The target is a RidA family protein from Alphaproteobacteria: MSEAGRDRLRVTTGAPWEDLVAYRRAVRVGDQVFVAGTVAVDDAGQPFAPGDAGAQASRCLEIIAQALEKAGSHISHVVRTRLFVIDMSLETQRAVGQAHRKVFADFPPACSMIGVAALAGPDFIIEIEADAVIPPGA

We start from this nanobody, numbered sequentially along its chain rather than by an antibody scheme: QVQLVETGGGLVQAGGSLRLSCATSGFKVRYSISGWYRQAPGKERELVASIDLLGFTDYADSVKGRFTISRDNAKNTISLEMNSLKPDDTAVYYCNIEAAWKKGVSNWGQGTQVTVSS

Let's look at the site on the target. One side is helical and hydrophobic, with P16, W17, L20 and V21. The rest is made of loops: T13 to A15, a stretch from V39 to P47 that includes the acidic D42 and D43, and A120 to F124. The nanobody meets this surface with all three CDRs.

Every structure and every effect on binding here is computed, and none is measured. We compare each variant with the best design so far, which we call the reference.

## Variant 1: positions 102 and 105

We begin in CDR3 with K102→F and V105→F, and the variant comes out behind in the prediction. In the reference, K102 rests against the target's D43, and V105 against its A44. With two phenylalanines there is no reliable pose. The rings may be too bulky for this loop, and a positive charge beside an aspartate is gone.

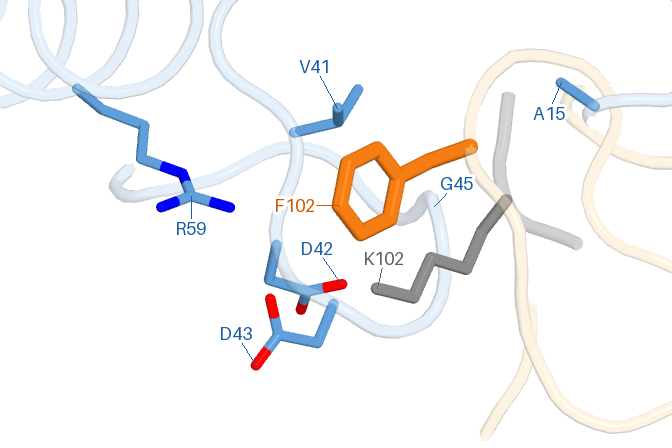
K102→F near the target's D42, D43 and G45, with the old side chain gray, the new one orange and target residues blue. These views use one predicted model apiece and draw its polar contacts as dashes; some don't hold up in repeat predictions, and the text doesn't count them.

## Variant 2: positions 28 and 102

With K28→G and K102→H, the prediction puts the variant behind. H102 gains contacts, hydrogen bonding to the backbone of the target's D43 and reaching A44 and G45. In CDR1, glycine keeps the backbone hydrogen bond to the target's Q46 but cannot make lysine's salt bridge to D123. That loss plausibly outweighs the gain.

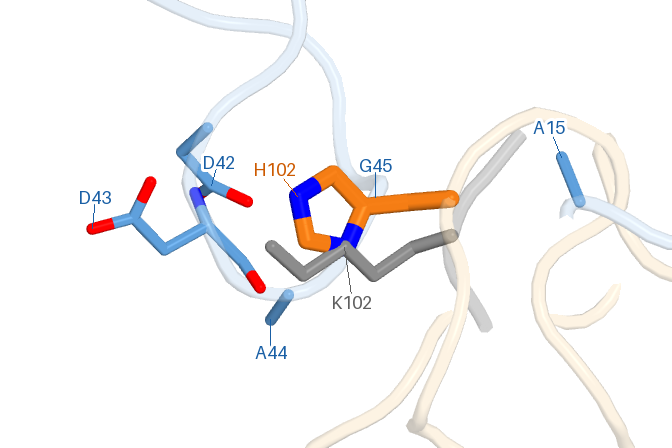
K102→H beside the target's D43, A44 and G45.

## Variant 3: positions 31 and 54

Next come Y31→W and L54→M, which land far behind in the prediction. Look at what Y31 does in CDR1: it lies against the target's P47, G121, D123 and F124, and hydrogen bonds to D123 twice, including to its backbone. L54, in CDR2, touches the target's W17. The variant has no dependable pose, perhaps because tryptophan is larger and lacks tyrosine's hydroxyl.

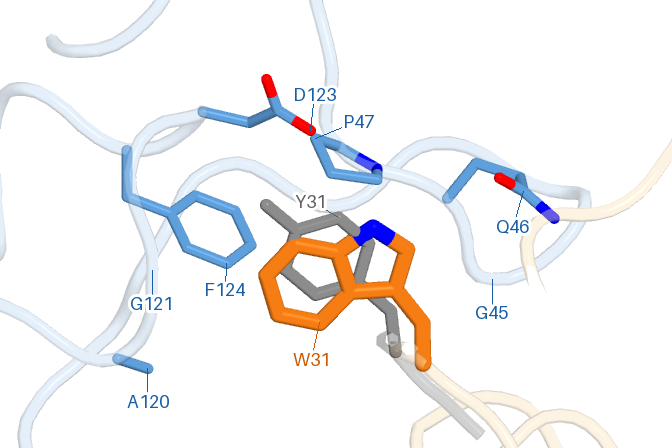
Y31→W among the target's P47, G121, D123 and F124.

## Variant 4: positions 33 and 54

I33→N with L54→Y comes out behind in the prediction. I33, in CDR1, normally covers the target's P16 and L20, while L54 meets its W17. We are putting a polar amide and a large ring against a hydrophobic helix. Either could explain why the placement becomes uncertain.

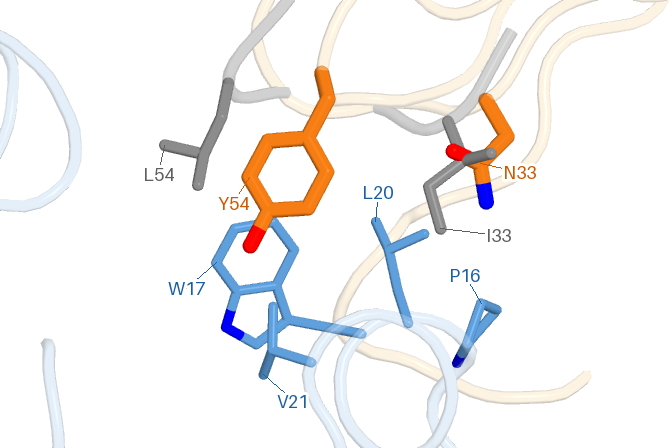
I33→N and L54→Y by the target's P16, W17, L20 and V21.

## Variant 5: positions 31 and 54

Now take Y31→I and L54→P. The predicted result is far behind the reference, with no convincing pose. Isoleucine cannot supply tyrosine's side-chain hydrogen bonding to the target's D123, and proline may distort CDR2 where leucine touched the target's W17.

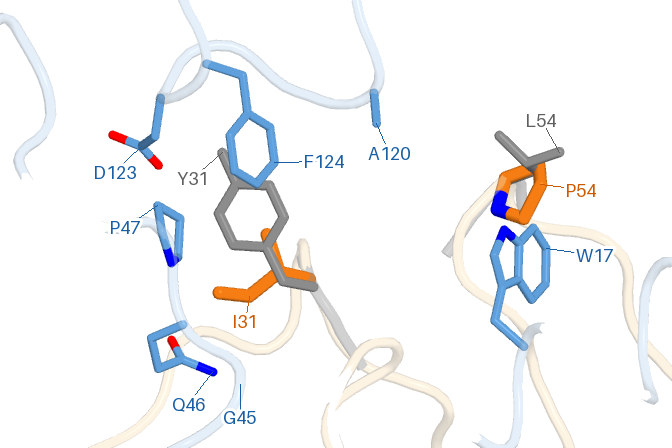
Y31→I and L54→P overlaid on the reference pose, near the target's W17, P47, D123 and F124.

## Variant 6: positions 31 and 53

Y31→D and L53→G also leave the variant far behind in the prediction. Aspartate brings a negative charge toward the target's D123, and glycine removes a side chain that leaned on the target's W17. Both look unfavorable, though without a trustworthy pose we cannot apportion the damage.

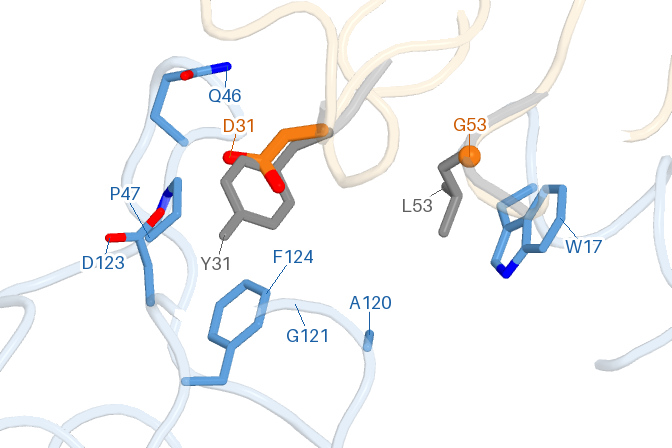
Y31→D and L53→G overlaid on the reference pose, near the target's W17, D123 and F124.

## Variant 7: positions 27 and 101

Here the mutations are F27→W and W101→Y, and the variant comes out ahead in the prediction. CDR1 position 27 still touches the target's Q46. In CDR3, W101 sat against the target's W17, V41, A120 and F124. Tyrosine keeps all but A120 and adds V39 and G45, although the binder's D52 loses touch with the target's W17.

The smaller ring may fit this hydrophobic pocket better, but we cannot separate the two mutations. Both enter the reference.

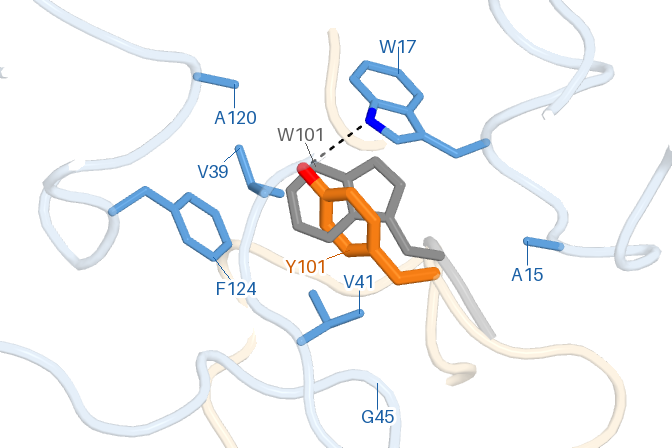
W101→Y among the target's W17, V39, V41 and F124.

## Variant 8: positions 27 and 102

W27→H together with K102→V moves ahead in the prediction. Histidine keeps the contact with the target's Q46. Where lysine touched only the target's D43, valine nestles against D43, A44 and G45, while the binder's Y101 gives up G45. A compact side chain may suit this turn, though histidine could share the credit. We carry both forward.

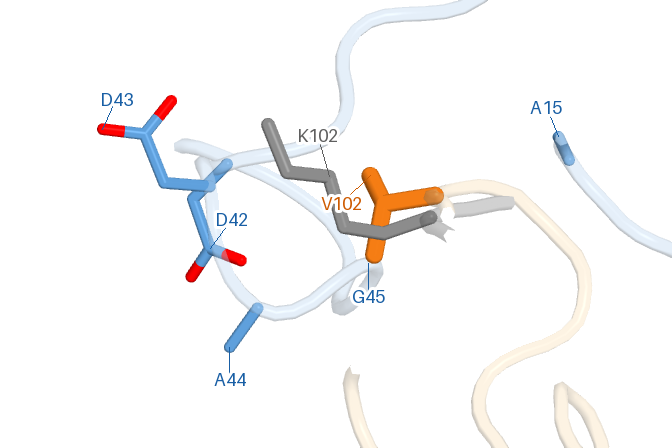
K102→V beside the target's D43, A44 and G45.

## Variant 9: positions 99 and 101

For A99→L and Y101→D, the prediction falls far behind, and no firm pose emerges. A99, in CDR3, only grazes the target's P16, A44 and G45, so leucine may lack room. Aspartate, meanwhile, replaces a ring with a charge among the target's W17, V39 and V41, which is probably costly.

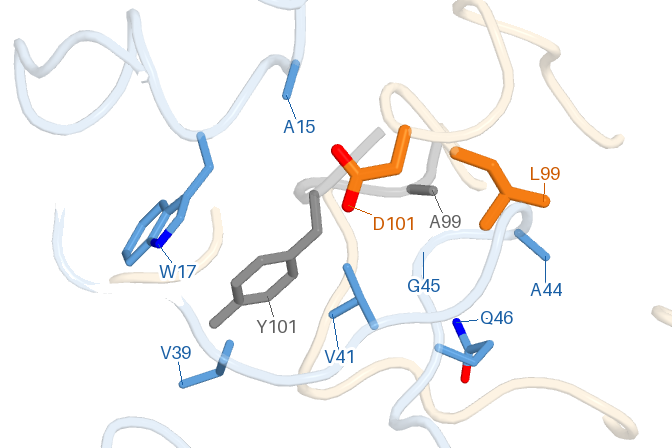
A99→L and Y101→D overlaid on the reference pose, near the target's W17, V39, V41 and A44.

## Variant 10: positions 31 and 53

Pair Y31→H with L53→F, and we come out far behind in the prediction. Histidine is aromatic and can hydrogen bond, but it may be too short to reproduce tyrosine's hold on the target's D123. Phenylalanine may crowd the target's W17 and L20, which L53 touches in this reference. The pose is too uncertain to tell.

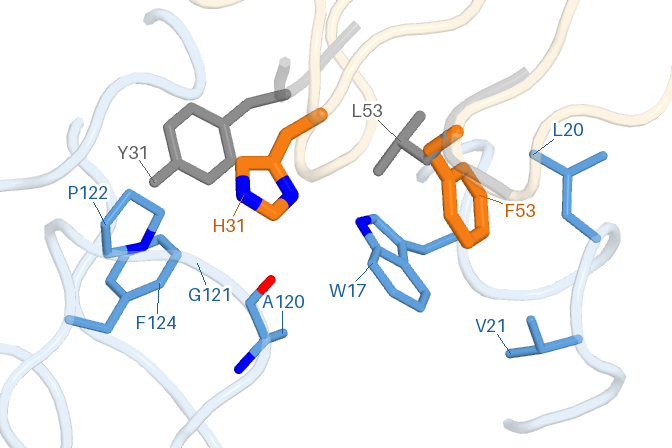
Y31→H and L53→F near the target's W17, L20, G121 and F124.

## Variant 11: positions 101 and 102

Two asparagines, Y101→N and V102→N, put the variant far behind in the prediction, without a settled pose. Y101 filled the space by the target's W17, V39 and V41, and V102 covered its D43 to G45 turn. Small polar amides are probably poor substitutes for that packing.

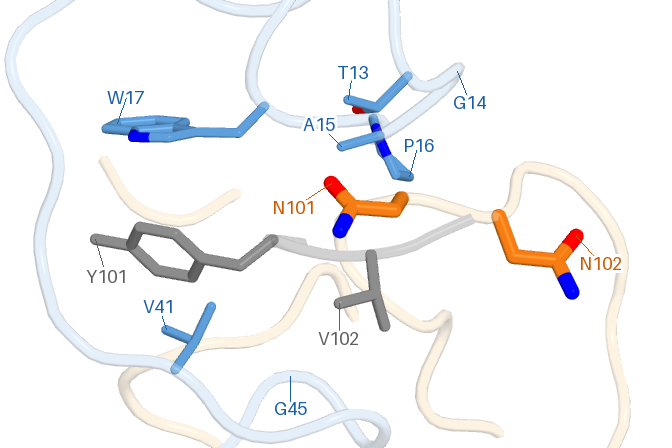
Y101→N and V102→N overlaid on the reference pose, near the target's W17, V41 and G45.

## Variant 12: positions 99 and 102

A99→M with V102→Y ends up far behind in the prediction. Both enlarge side chains that sit by the target's A44 and G45, and the nanobody is no longer placed reliably. Crowding would fit the earlier variants with leucine at 99 or phenylalanine at 102.

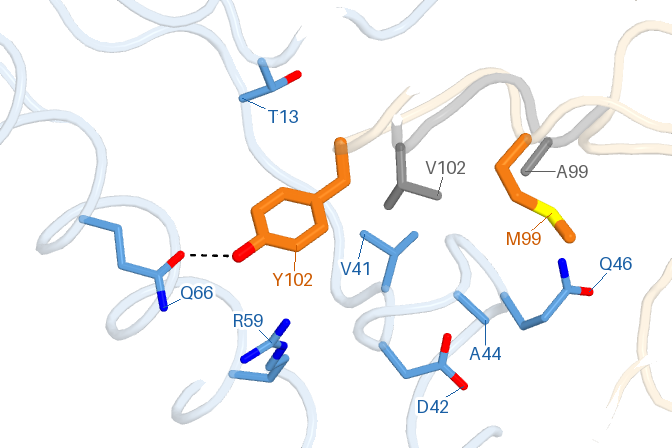
A99→M and V102→Y near the target's V41, D42, A44 and Q46.

## Variant 13: positions 52 and 101

The prediction has D52→W and Y101→F coming out behind. In CDR2, D52 touches the target's L20, and tryptophan adds W17. Phenylalanine keeps the target's W17 and V41 but loses V39. Tyrosine's hydroxyl may help fill the pocket, or W52 may carry a cost that the contacts don't reveal.

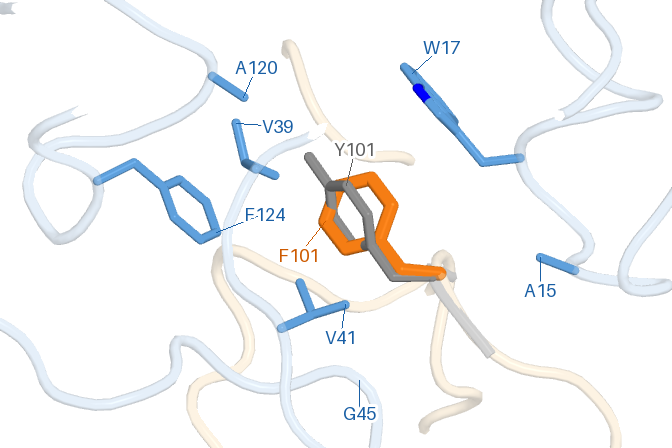
Y101→F among the target's W17, V39, V41 and F124.

## Variant 14: positions 31 and 54

With Y31→K and L54→T, the variant trails far behind in the prediction and has no clear pose. Lysine could in principle pair with the target's D123, but it offers no flat ring for P47 and F124. Threonine also presents less hydrophobic surface to the target's W17 than leucine does.

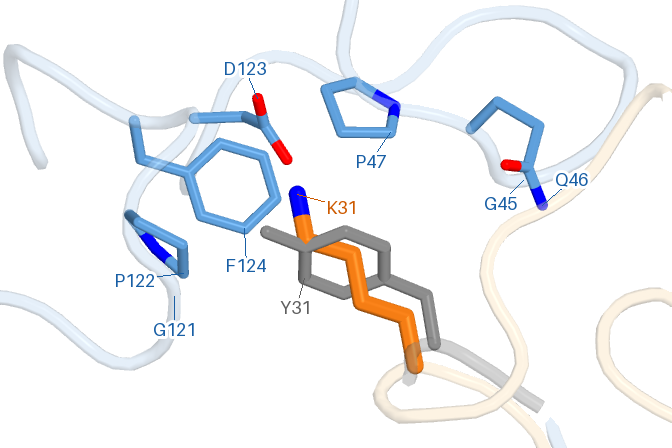
Y31→K overlaid on the reference pose, near the target's P47, D123 and F124.

## Variant 15: positions 29 and 30

In CDR1, V29→I and R30→Y come out ahead in the prediction. Neither valine nor isoleucine makes a steady target contact. R30 touched the target's P122, and tyrosine covers both G121 and P122, as rings often do with exposed glycine and proline.

Elsewhere, the binder's K28 now packs against the target's D123, and Y101 touches the target's F124 and hydrogen bonds to its A120 backbone. Either mutation might help the loops settle, and we keep both.

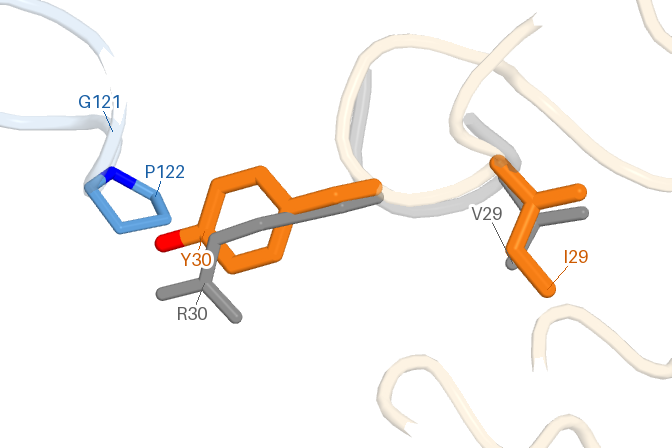
V29→I and R30→Y with the target's G121 and P122.

## What this target wants

The best design overall carries F27→H, V29→I, R30→Y, W101→Y and K102→V. It comes out far ahead of the start in the prediction, with a confidently modelled interface.

Here is its sequence: QVQLVETGGGLVQAGGSLRLSCATSGHKIYYSISGWYRQAPGKERELVASIDLLGFTDYADSVKGRFTISRDNAKNTISLEMNSLKPDDTAVYYCNIEAAYVKGVSNWGQGTQVTVSS

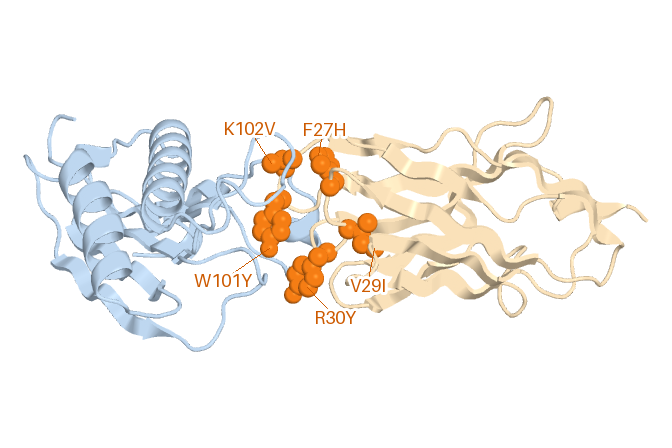
The final complex, with the target pale blue, the binder pale orange and the side chains that differ from the start as orange spheres.

Remember that mutations come in pairs, so each preference is an inference. The predictions favor two tyrosines as the binder's anchors: Y31 against the target's P47, D123 and F124, and Y101 in the pocket lined by its W17, V39, V41 and F124. Every variant replacing Y31 falls far behind, though each also changes L53 or L54.

Around these anchors, the predictions favor K28 for its salt bridge to the target's D123, and a ring at binder position 30 over the target's G121 and P122. They also favor aliphatic I33, L53 and L54 on the target's helix, and compact A99 and V102 beside its D43 to G45 turn.

What they suggest avoiding is bulk at binder positions 99 and 102, small polar or charged groups at 101, and giving up the binder's salt bridge and hydrogen bonds to the target's D123.